Scientist: The surface this antibody Fv covers on CbpM, a chaperone modulatory protein from Betaproteobacteria, combines acidic helices with a loop rich in alanine and glycine.

The target sequence is: MSEHEIKTQFTLEELARLCAVEQEWVVHHVEEGLLIAAAGEPRFTVTTLVRARRIRQIERDYDAVPELAALVADLLEELDARRSHSR

The starting Fv is: VH: QVQLVQSGAEVKKPGASVKVSCRASGYNFTRLVYSWVRQAPGQGLEWMGWINPADGSTDYSQKLQGRVTMTTDTSTNTVYMELRTLQSDDTAVYYCARSPPTEDSSGAHYSLNVWGQGTTVTVSS VL: DVVMTQSPLSLPVTLGQPASISCRSSQSLVDSYGNNYLNWFQQGPGQSPRRLIYKASTRSSGVPDRFSGSGSGTDFTLKISRVEAEDVGVYYCMQSLQLPLTFGGGTKVEIK

Folding the sequences together gives this model.
Amino acid sequence: MSEHEIKTQFTLEELARLCAVEQEWVVHHVEEGLLIAAAGEPRFTVTTLVRARRIRQIERDYDAVPELAALVADLLEELDARRSHSR
Amino acid sequence: QVQLVQSGAEVKKPGASVKVSCRASGYNFTRLVYSWVRQAPGQGLEWMGWINPADGSTDYSQKLQGRVTMTTDTSTNTVYMELRTLQSDDTAVYYCARSPPTEDSSGAHYSLNVWGQGTTVTVSS
Amino acid sequence: DVVMTQSPLSLPVTLGQPASISCRSSQSLVDSYGNNYLNWFQQGPGQSPRRLIYKASTRSSGVPDRFSGSGSGTDFTLKISRVEAEDVGVYYCMQSLQLPLTFGGGTKVEIK
């Protein structure tokens, strides 16, 4: 069974829509180093989409400043990595 | 609002060294790349090099290789630029500027999106 | 190193009139995705440079829409649709495709 091509990169517009944010929010987070775009036009991976949703959720739920939300996202990613190794 | 606040003006004699500091606000210091750019009186802008605080990696312009050293102090969110063996043509305003790093290219996609206020260094006998 | 050439070196303008600044690079600034790594900066008298445009045509946040960038490959243009008094200063292009980052020689915009 062949797989259809799974969408693995998102434009700025698509990422903003999928995170329920303005494009300006995404640009700000990239400019502050809290999200990383691929080279060229701003393109974003599935990993970046997951991270962006986490940052937005933390900002919203806890009224966190973006840098703190990104730090929490970093820690969650570290915990996820450790869980995959402790099997 | 991100700010880059630089150290004050310096007057030096030829042969001396100068170390200029640039302090970043916020919690994102190690997520960004910092460049130094200088401007001699009445002249254009000249890129000197950059440093990535995350791993301490640097790249210096060939003109200044051997005379310039860039370092960071992550406990104070500060980038330093030291220029040694000063000559009169090193008289300039020295700016720090930052940009986000690129993920997948060794090419430098550094747009220098935030600039410090500049530090005047005067080299005179 | 990529050589950046600006013209004109001096641009006297009348308030309310358009202004246009040219920048040419010694090699292409386009990547495989079609983005052009050409940036424009404005330096007002006694001030630090401020980024106006990145990726040839994208305005930075807070930059008035009278500023526009265009061009691709090796030839780029910054336009000011109606010059205002605060637009005086020196304008620089800069390529950011590869190290070392290199600037054009600057274009001084002044009110005649």

How does the antibody sit there?

Colleague: All structures and binding effects here are computational predictions, not experimental measurements. With each chain numbered sequentially, heavy-chain R98 forms a salt bridge with target E32, heavy-chain R31 with target D74, and light-chain R51 with target E31. CDR-H3 and CDR-L1 lie along the target loop from I36 to R43. This design is our initial baseline.

Scientist: What does the first trial, heavy-chain L32Q/N113D with light-chain Y54I, do?

Colleague: It is predicted to bind much worse. In the baseline, heavy-chain L32 rests against target E32, heavy-chain N113 hydrogen-bonds to target E31, and light-chain framework residue Y54 grazes target V27 and E31. The variant cannot be placed reliably. An aspartate facing target E31 may be repelled, but the substitutions' effects cannot be separated.

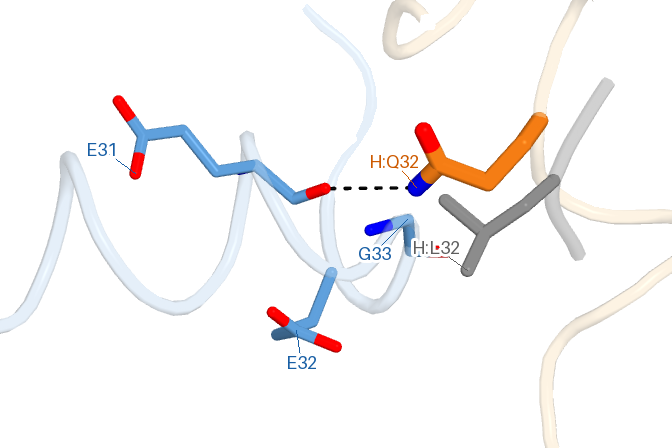
Heavy-chain L32Q is shown near target E31, E32 and G33, with the old side chain gray, the new one orange and target residues blue. These views use one predicted model apiece and draw its polar contacts as dashes; a bond that most other predictions lack is treated as absent in the text.

Scientist: What about heavy-chain R98N, at the base of CDR-H3?

Colleague: Predicted affinity is far lower. Besides pairing with target E32, the arginine hydrogen-bonds to the backbone of target E31. Asparagine, shorter and uncharged, gives no dependable binding arrangement, suggesting that the arginine is an anchor.

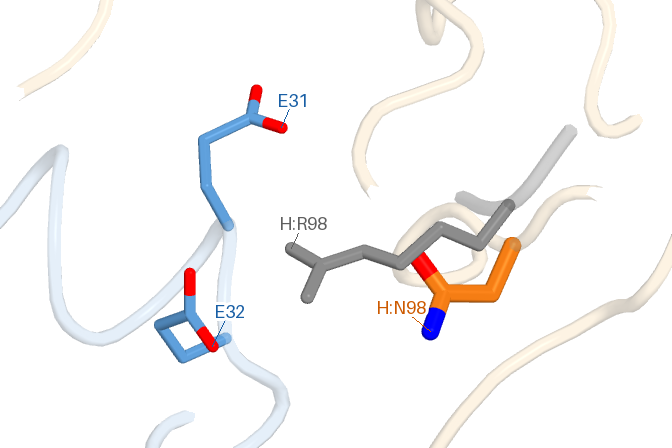
Heavy-chain R98N is shown beside target E31 and E32.

Scientist: And heavy-chain L32N, in CDR-H1?

Colleague: This is predicted to weaken binding greatly. Leucine packs against target E32, whereas with asparagine the complex is too uncertain to assign contacts. Even a glutamate has a hydrocarbon stretch, which a nonpolar neighbour may cover better than a small amide does.

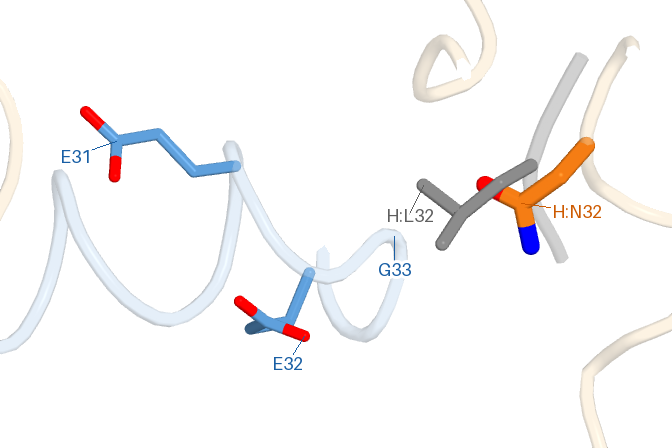
Heavy-chain L32N appears with target E31, E32 and G33.

Scientist: How does heavy-chain N28K, in the same loop, fare?

Colleague: It is predicted to bind better and becomes the baseline. The asparagine hydrogen-bonds to target E32 and touches target E67; lysine instead forms a salt bridge with target D74. Heavy-chain R31 also gains a bridge to target E67, although heavy-chain R98 loses its bond to the backbone of target E31. A long, positive side chain plausibly suits this acidic patch.

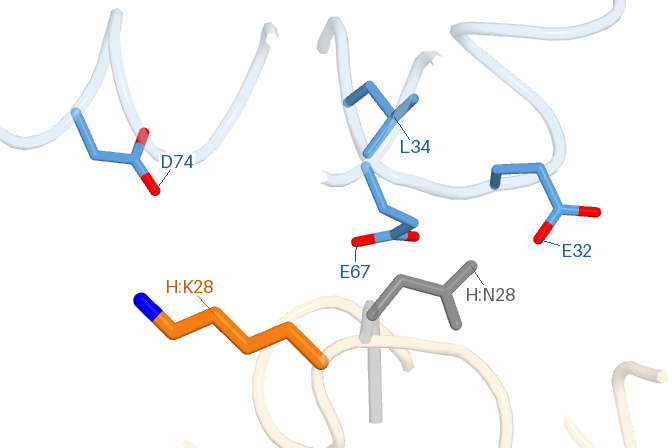
Heavy-chain N28K is drawn among target E32, L34, E67 and D74.

Scientist: What happens with heavy-chain R31Y/E103S/H109G plus light-chain Y33D?

Colleague: Predicted binding is sharply reduced. In the baseline, heavy-chain R31 pairs with target E67 and D74, heavy-chain E103 and H109 meet target A37 to A39, and light-chain Y33 leans on target E41 and R43. No trustworthy placement emerges for the variant. Lost charge pairing and lost loop packing could both contribute.

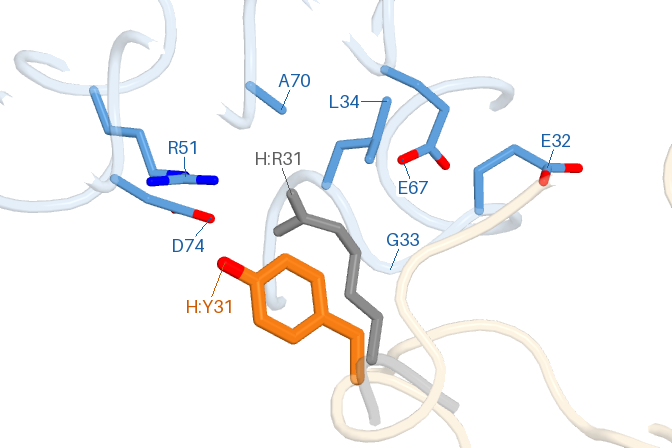
Heavy-chain R31Y is overlaid on the earlier design's pose, near target G33, L34, R51, E67 and D74.

Scientist: What does heavy-chain T102E do in CDR-H3?

Colleague: It is predicted to bind far worse. Threonine sits against target A39, and the glutamate variant has no reliable contacts to compare. With heavy-chain E103 and D104, it makes a run of acidic residues, which might disturb the loop or repel this largely acidic surface.

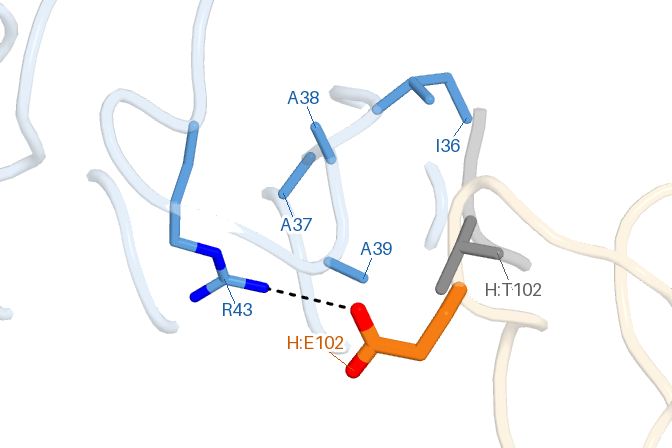
Heavy-chain T102E is shown with target I36, A37, A38, A39 and R43.

Scientist: And light-chain V30L, in CDR-L1?

Colleague: Predicted binding is essentially unchanged, so the baseline keeps valine. Neither side chain makes lasting contact with the target, consistent with a conservative substitution outside the interface.

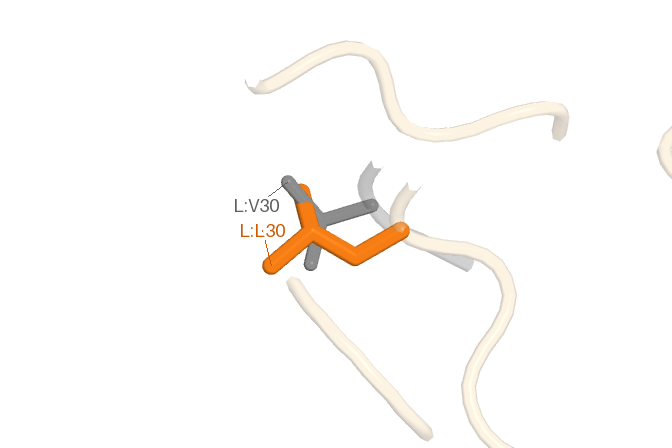
Light-chain V30L is shown with no target residue close enough to draw.

Scientist: How about heavy-chain R31G/N113Y with light-chain Y54N/K55R?

Colleague: That trial is predicted to weaken binding severely. Glycine removes the heavy-chain side chain that pairs with target E67 and D74, and bulky tyrosine replaces the amide bonded to target E31. Light-chain Y54 and K55 only brush the target in the baseline, so the heavy-chain changes seem likelier causes, but the variant's position is unresolved and none is isolated.

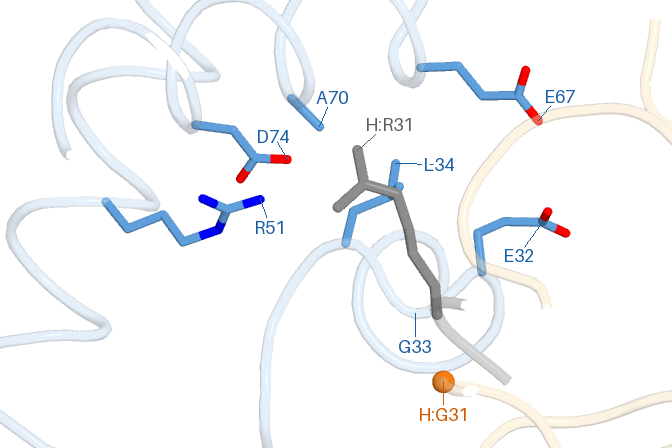
Heavy-chain R31G appears near target G33, L34, R51, E67 and D74.

Scientist: What comes of heavy-chain T102E/D104K/Y110L, all in CDR-H3?

Colleague: Predicted affinity is higher, and all three enter the baseline. Heavy-chain E102 keeps the packing against target A39 and adds a salt bridge to target R43. Heavy-chain position 104 goes from resting on target A39 to skimming it and target Q9, while heavy-chain position 110 has no persistent contact either way. The antibody also shifts: heavy-chain Y27 gains contact with target E67 and A70, while heavy-chain K28 and R31 lose their bridges to target D74 and E67, respectively.

Since heavy-chain T102E alone is strongly disfavored, its companions matter. Perhaps the lysine offsets the loop's negative charge, though the leucine could also contribute.

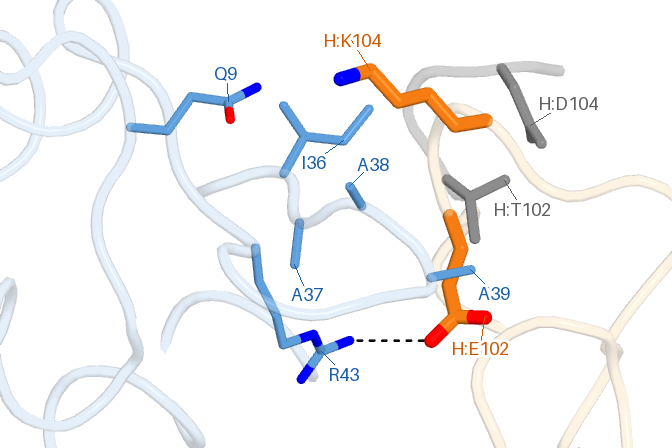
Heavy-chain T102E and D104K are drawn with target Q9, I36 to A39, and R43.

Scientist: What is the effect of heavy-chain K28N/L32F/E102L?

Colleague: The variant is predicted to bind much worse. In this baseline, heavy-chain K28 pairs with target E32, heavy-chain L32 lies against target G33, and heavy-chain E102 pairs with target R43. The substitutions remove those charges, and phenylalanine may crowd the target backbone. Without a credible model of the new complex, the cause stays uncertain.

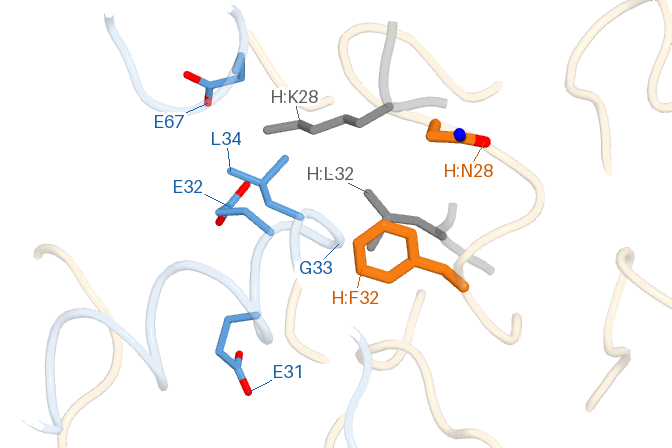
Heavy-chain L32F and K28N are shown with target E31, E32, G33, L34 and E67.

Scientist: And light-chain N35H, in CDR-L1?

Colleague: Predicted binding is reduced, so asparagine stays. It hydrogen-bonds to the backbone of target A39, whereas histidine bonds to target E41 and packs against target R43. Light-chain Y37 picks up a bond to the backbone of target A39, and light-chain Y33 loses its packing there. These exchanges do not clearly explain the decline.

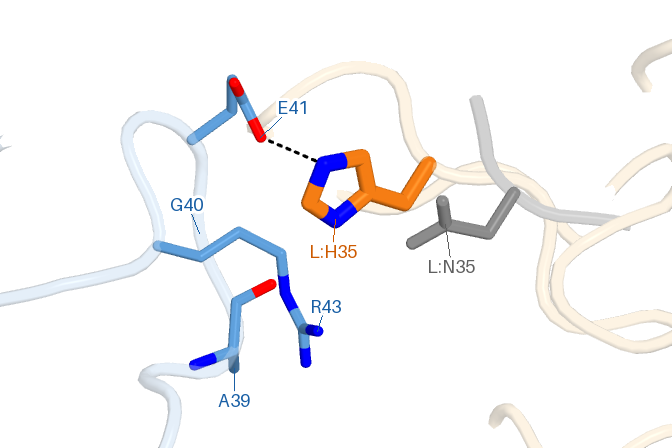
Light-chain N35H appears beside target A39, G40, E41 and R43.

Scientist: What about heavy-chain A54K/S57K/L112F with light-chain N35H?

Colleague: Together they are predicted to strengthen binding, and all are carried into the baseline. Light-chain position 35 trades its bond to the backbone of target A39 for hydrogen bonding and packing with target E41. None of the three heavy-chain positions makes regular contact before or after, apart from K54 grazing target I36.

Elsewhere, heavy-chain K28 and R31 regain their bridges to target D74 and E67, while heavy-chain Y27 loses its hydrogen bond to target E67 and its packing against target A70 and L71. The new CDR-H2 lysines may attract the acidic target from a distance, and the phenylalanine may adjust CDR-H3, but neither idea is tested separately.

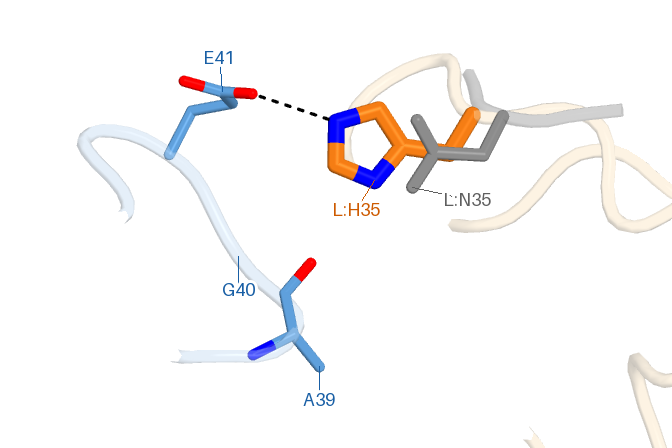
Light-chain N35H is drawn with target A39, G40 and E41.

Scientist: What does the reversal, light-chain H35N, do here?

Colleague: It is predicted to bind worse, so histidine stays. The hydrogen bond and packing with target E41 disappear, and asparagine finds no stable partner. Histidine thus helps this baseline despite hurting the preceding one, possibly because the heavy-chain substitutions alter how it meets the target loop.

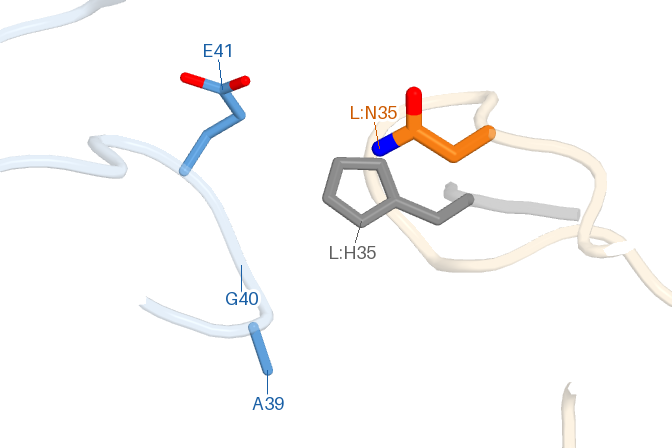
Light-chain H35N is shown near target A39, G40 and E41.

Scientist: And the reversal heavy-chain E102T?

Colleague: Predicted affinity is lower, and glutamate is retained. Threonine touches target G40 instead of A39 and cannot form the salt bridge with target R43. Heavy-chain E103 also loses its backbone hydrogen bond to target A39. This supports a contribution from the glutamate itself in the altered CDR-H3.

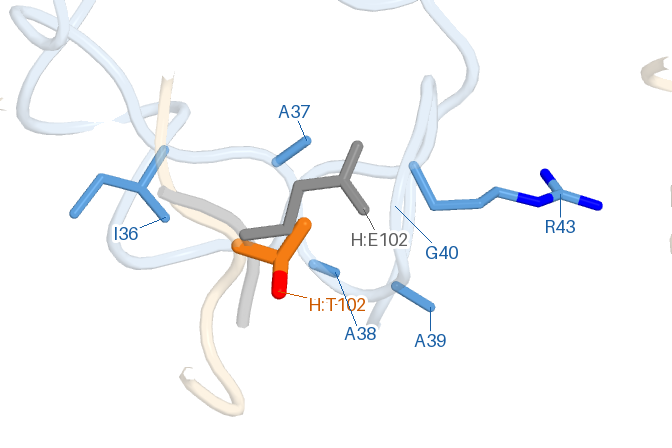
Heavy-chain E102T appears with target I36 to G40 and R43.

Scientist: How does heavy-chain K28N/E102T with light-chain H35N/L97F fare?

Colleague: Predicted binding is greatly reduced. Heavy-chain position 28 swaps its salt bridge with target D74 for a hydrogen bond to target E32, and heavy-chain T102 merely skims the loop, with no bridge to target R43. Light-chain N35 bonds to the backbone of target G40 in place of the contacts with target E41. Light-chain position 97, in CDR-L3, has no sustained contact in either form. The new hydrogen bonds apparently do not make up for what is lost.

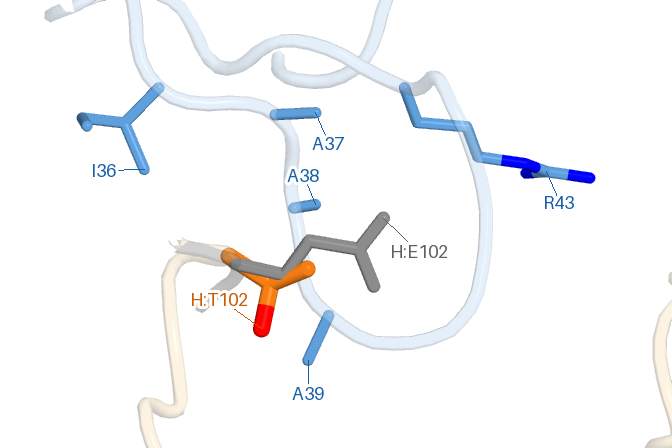
Heavy-chain E102T is drawn beside target I36 to A39 and R43.

Scientist: What happens with heavy-chain R31K/R98G plus light-chain Y37K/K55G?

Colleague: Predicted affinity is much lower. In the baseline, heavy-chain R31 pairs with target E67 and D74, and heavy-chain R98 with target E32. Light-chain Y37 lightly touches target A39, and light-chain K55 sits near the similarly charged target R43. The variant has no convincing placement. Losing heavy-chain R98 is a plausible cause, given its earlier replacement alone, so this says little about lysine at heavy-chain position 31.

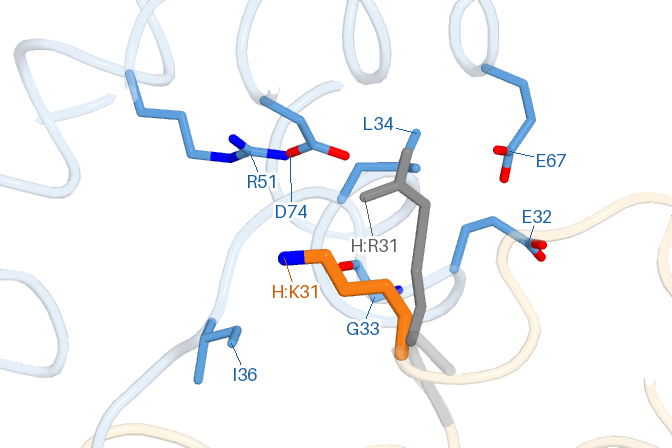
Heavy-chain R31K is overlaid on the earlier design's pose, near target G33, L34, R51, E67 and D74.

Scientist: Which design is best overall?

Colleague: The one carrying heavy-chain N28K/A54K/S57K/T102E/D104K/Y110L/L112F and light-chain N35H. It is predicted to bind far better than the start, with a confidently modelled interface.

Its sequence is: VH: QVQLVQSGAEVKKPGASVKVSCRASGYKFTRLVYSWVRQAPGQGLEWMGWINPKDGKTDYSQKLQGRVTMTTDTSTNTVYMELRTLQSDDTAVYYCARSPPEEKSSGAHLSFNVWGQGTTVTVSS VL: DVVMTQSPLSLPVTLGQPASISCRSSQSLVDSYGHNYLNWFQQGPGQSPRRLIYKASTRSSGVPDRFSGSGSGTDFTLKISRVEAEDVGVYYCMQSLQLPLTFGGGTKVEIK

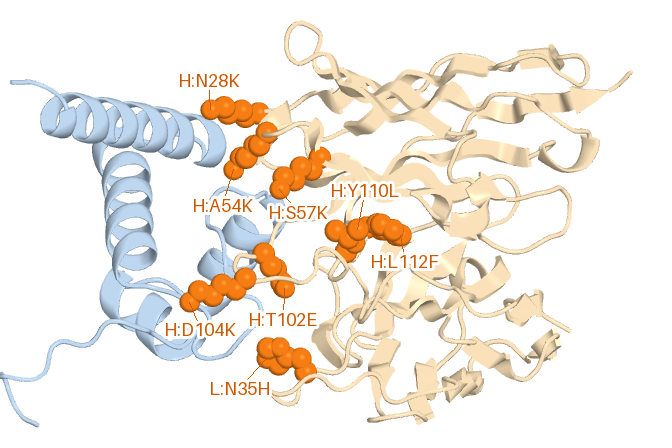
The whole final complex is shown with the target pale blue, the binder pale orange and side chains that differ from the start as orange spheres.

Scientist: So what does this target want from a binder?

Colleague: The predictions favor long, positive side chains facing the acidic helices: heavy-chain K28 at target D74, heavy-chain R31 at target E67 and D74, and heavy-chain R98 at target E32, with nonpolar heavy-chain L32 packing alongside. Target E31 is met by the amide of heavy-chain N113 and the charge of light-chain R51. Support is firmest for heavy-chain K28, L32 and R98, whose positions are changed individually.

Along the target loop, they favor backbone pairing by heavy-chain E103, aromatic packing by light-chain Y33, a glutamate at heavy-chain 102 for target R43 and a histidine at light-chain 35 for target E41. Those last two are favored only in designs that carry their accompanying substitutions.

The predictions argue against stripping away the positive anchors, putting a small polar residue at heavy-chain 32, or adding glutamate at heavy-chain 102 while leaving the rest of the acidic CDR-H3 unchanged.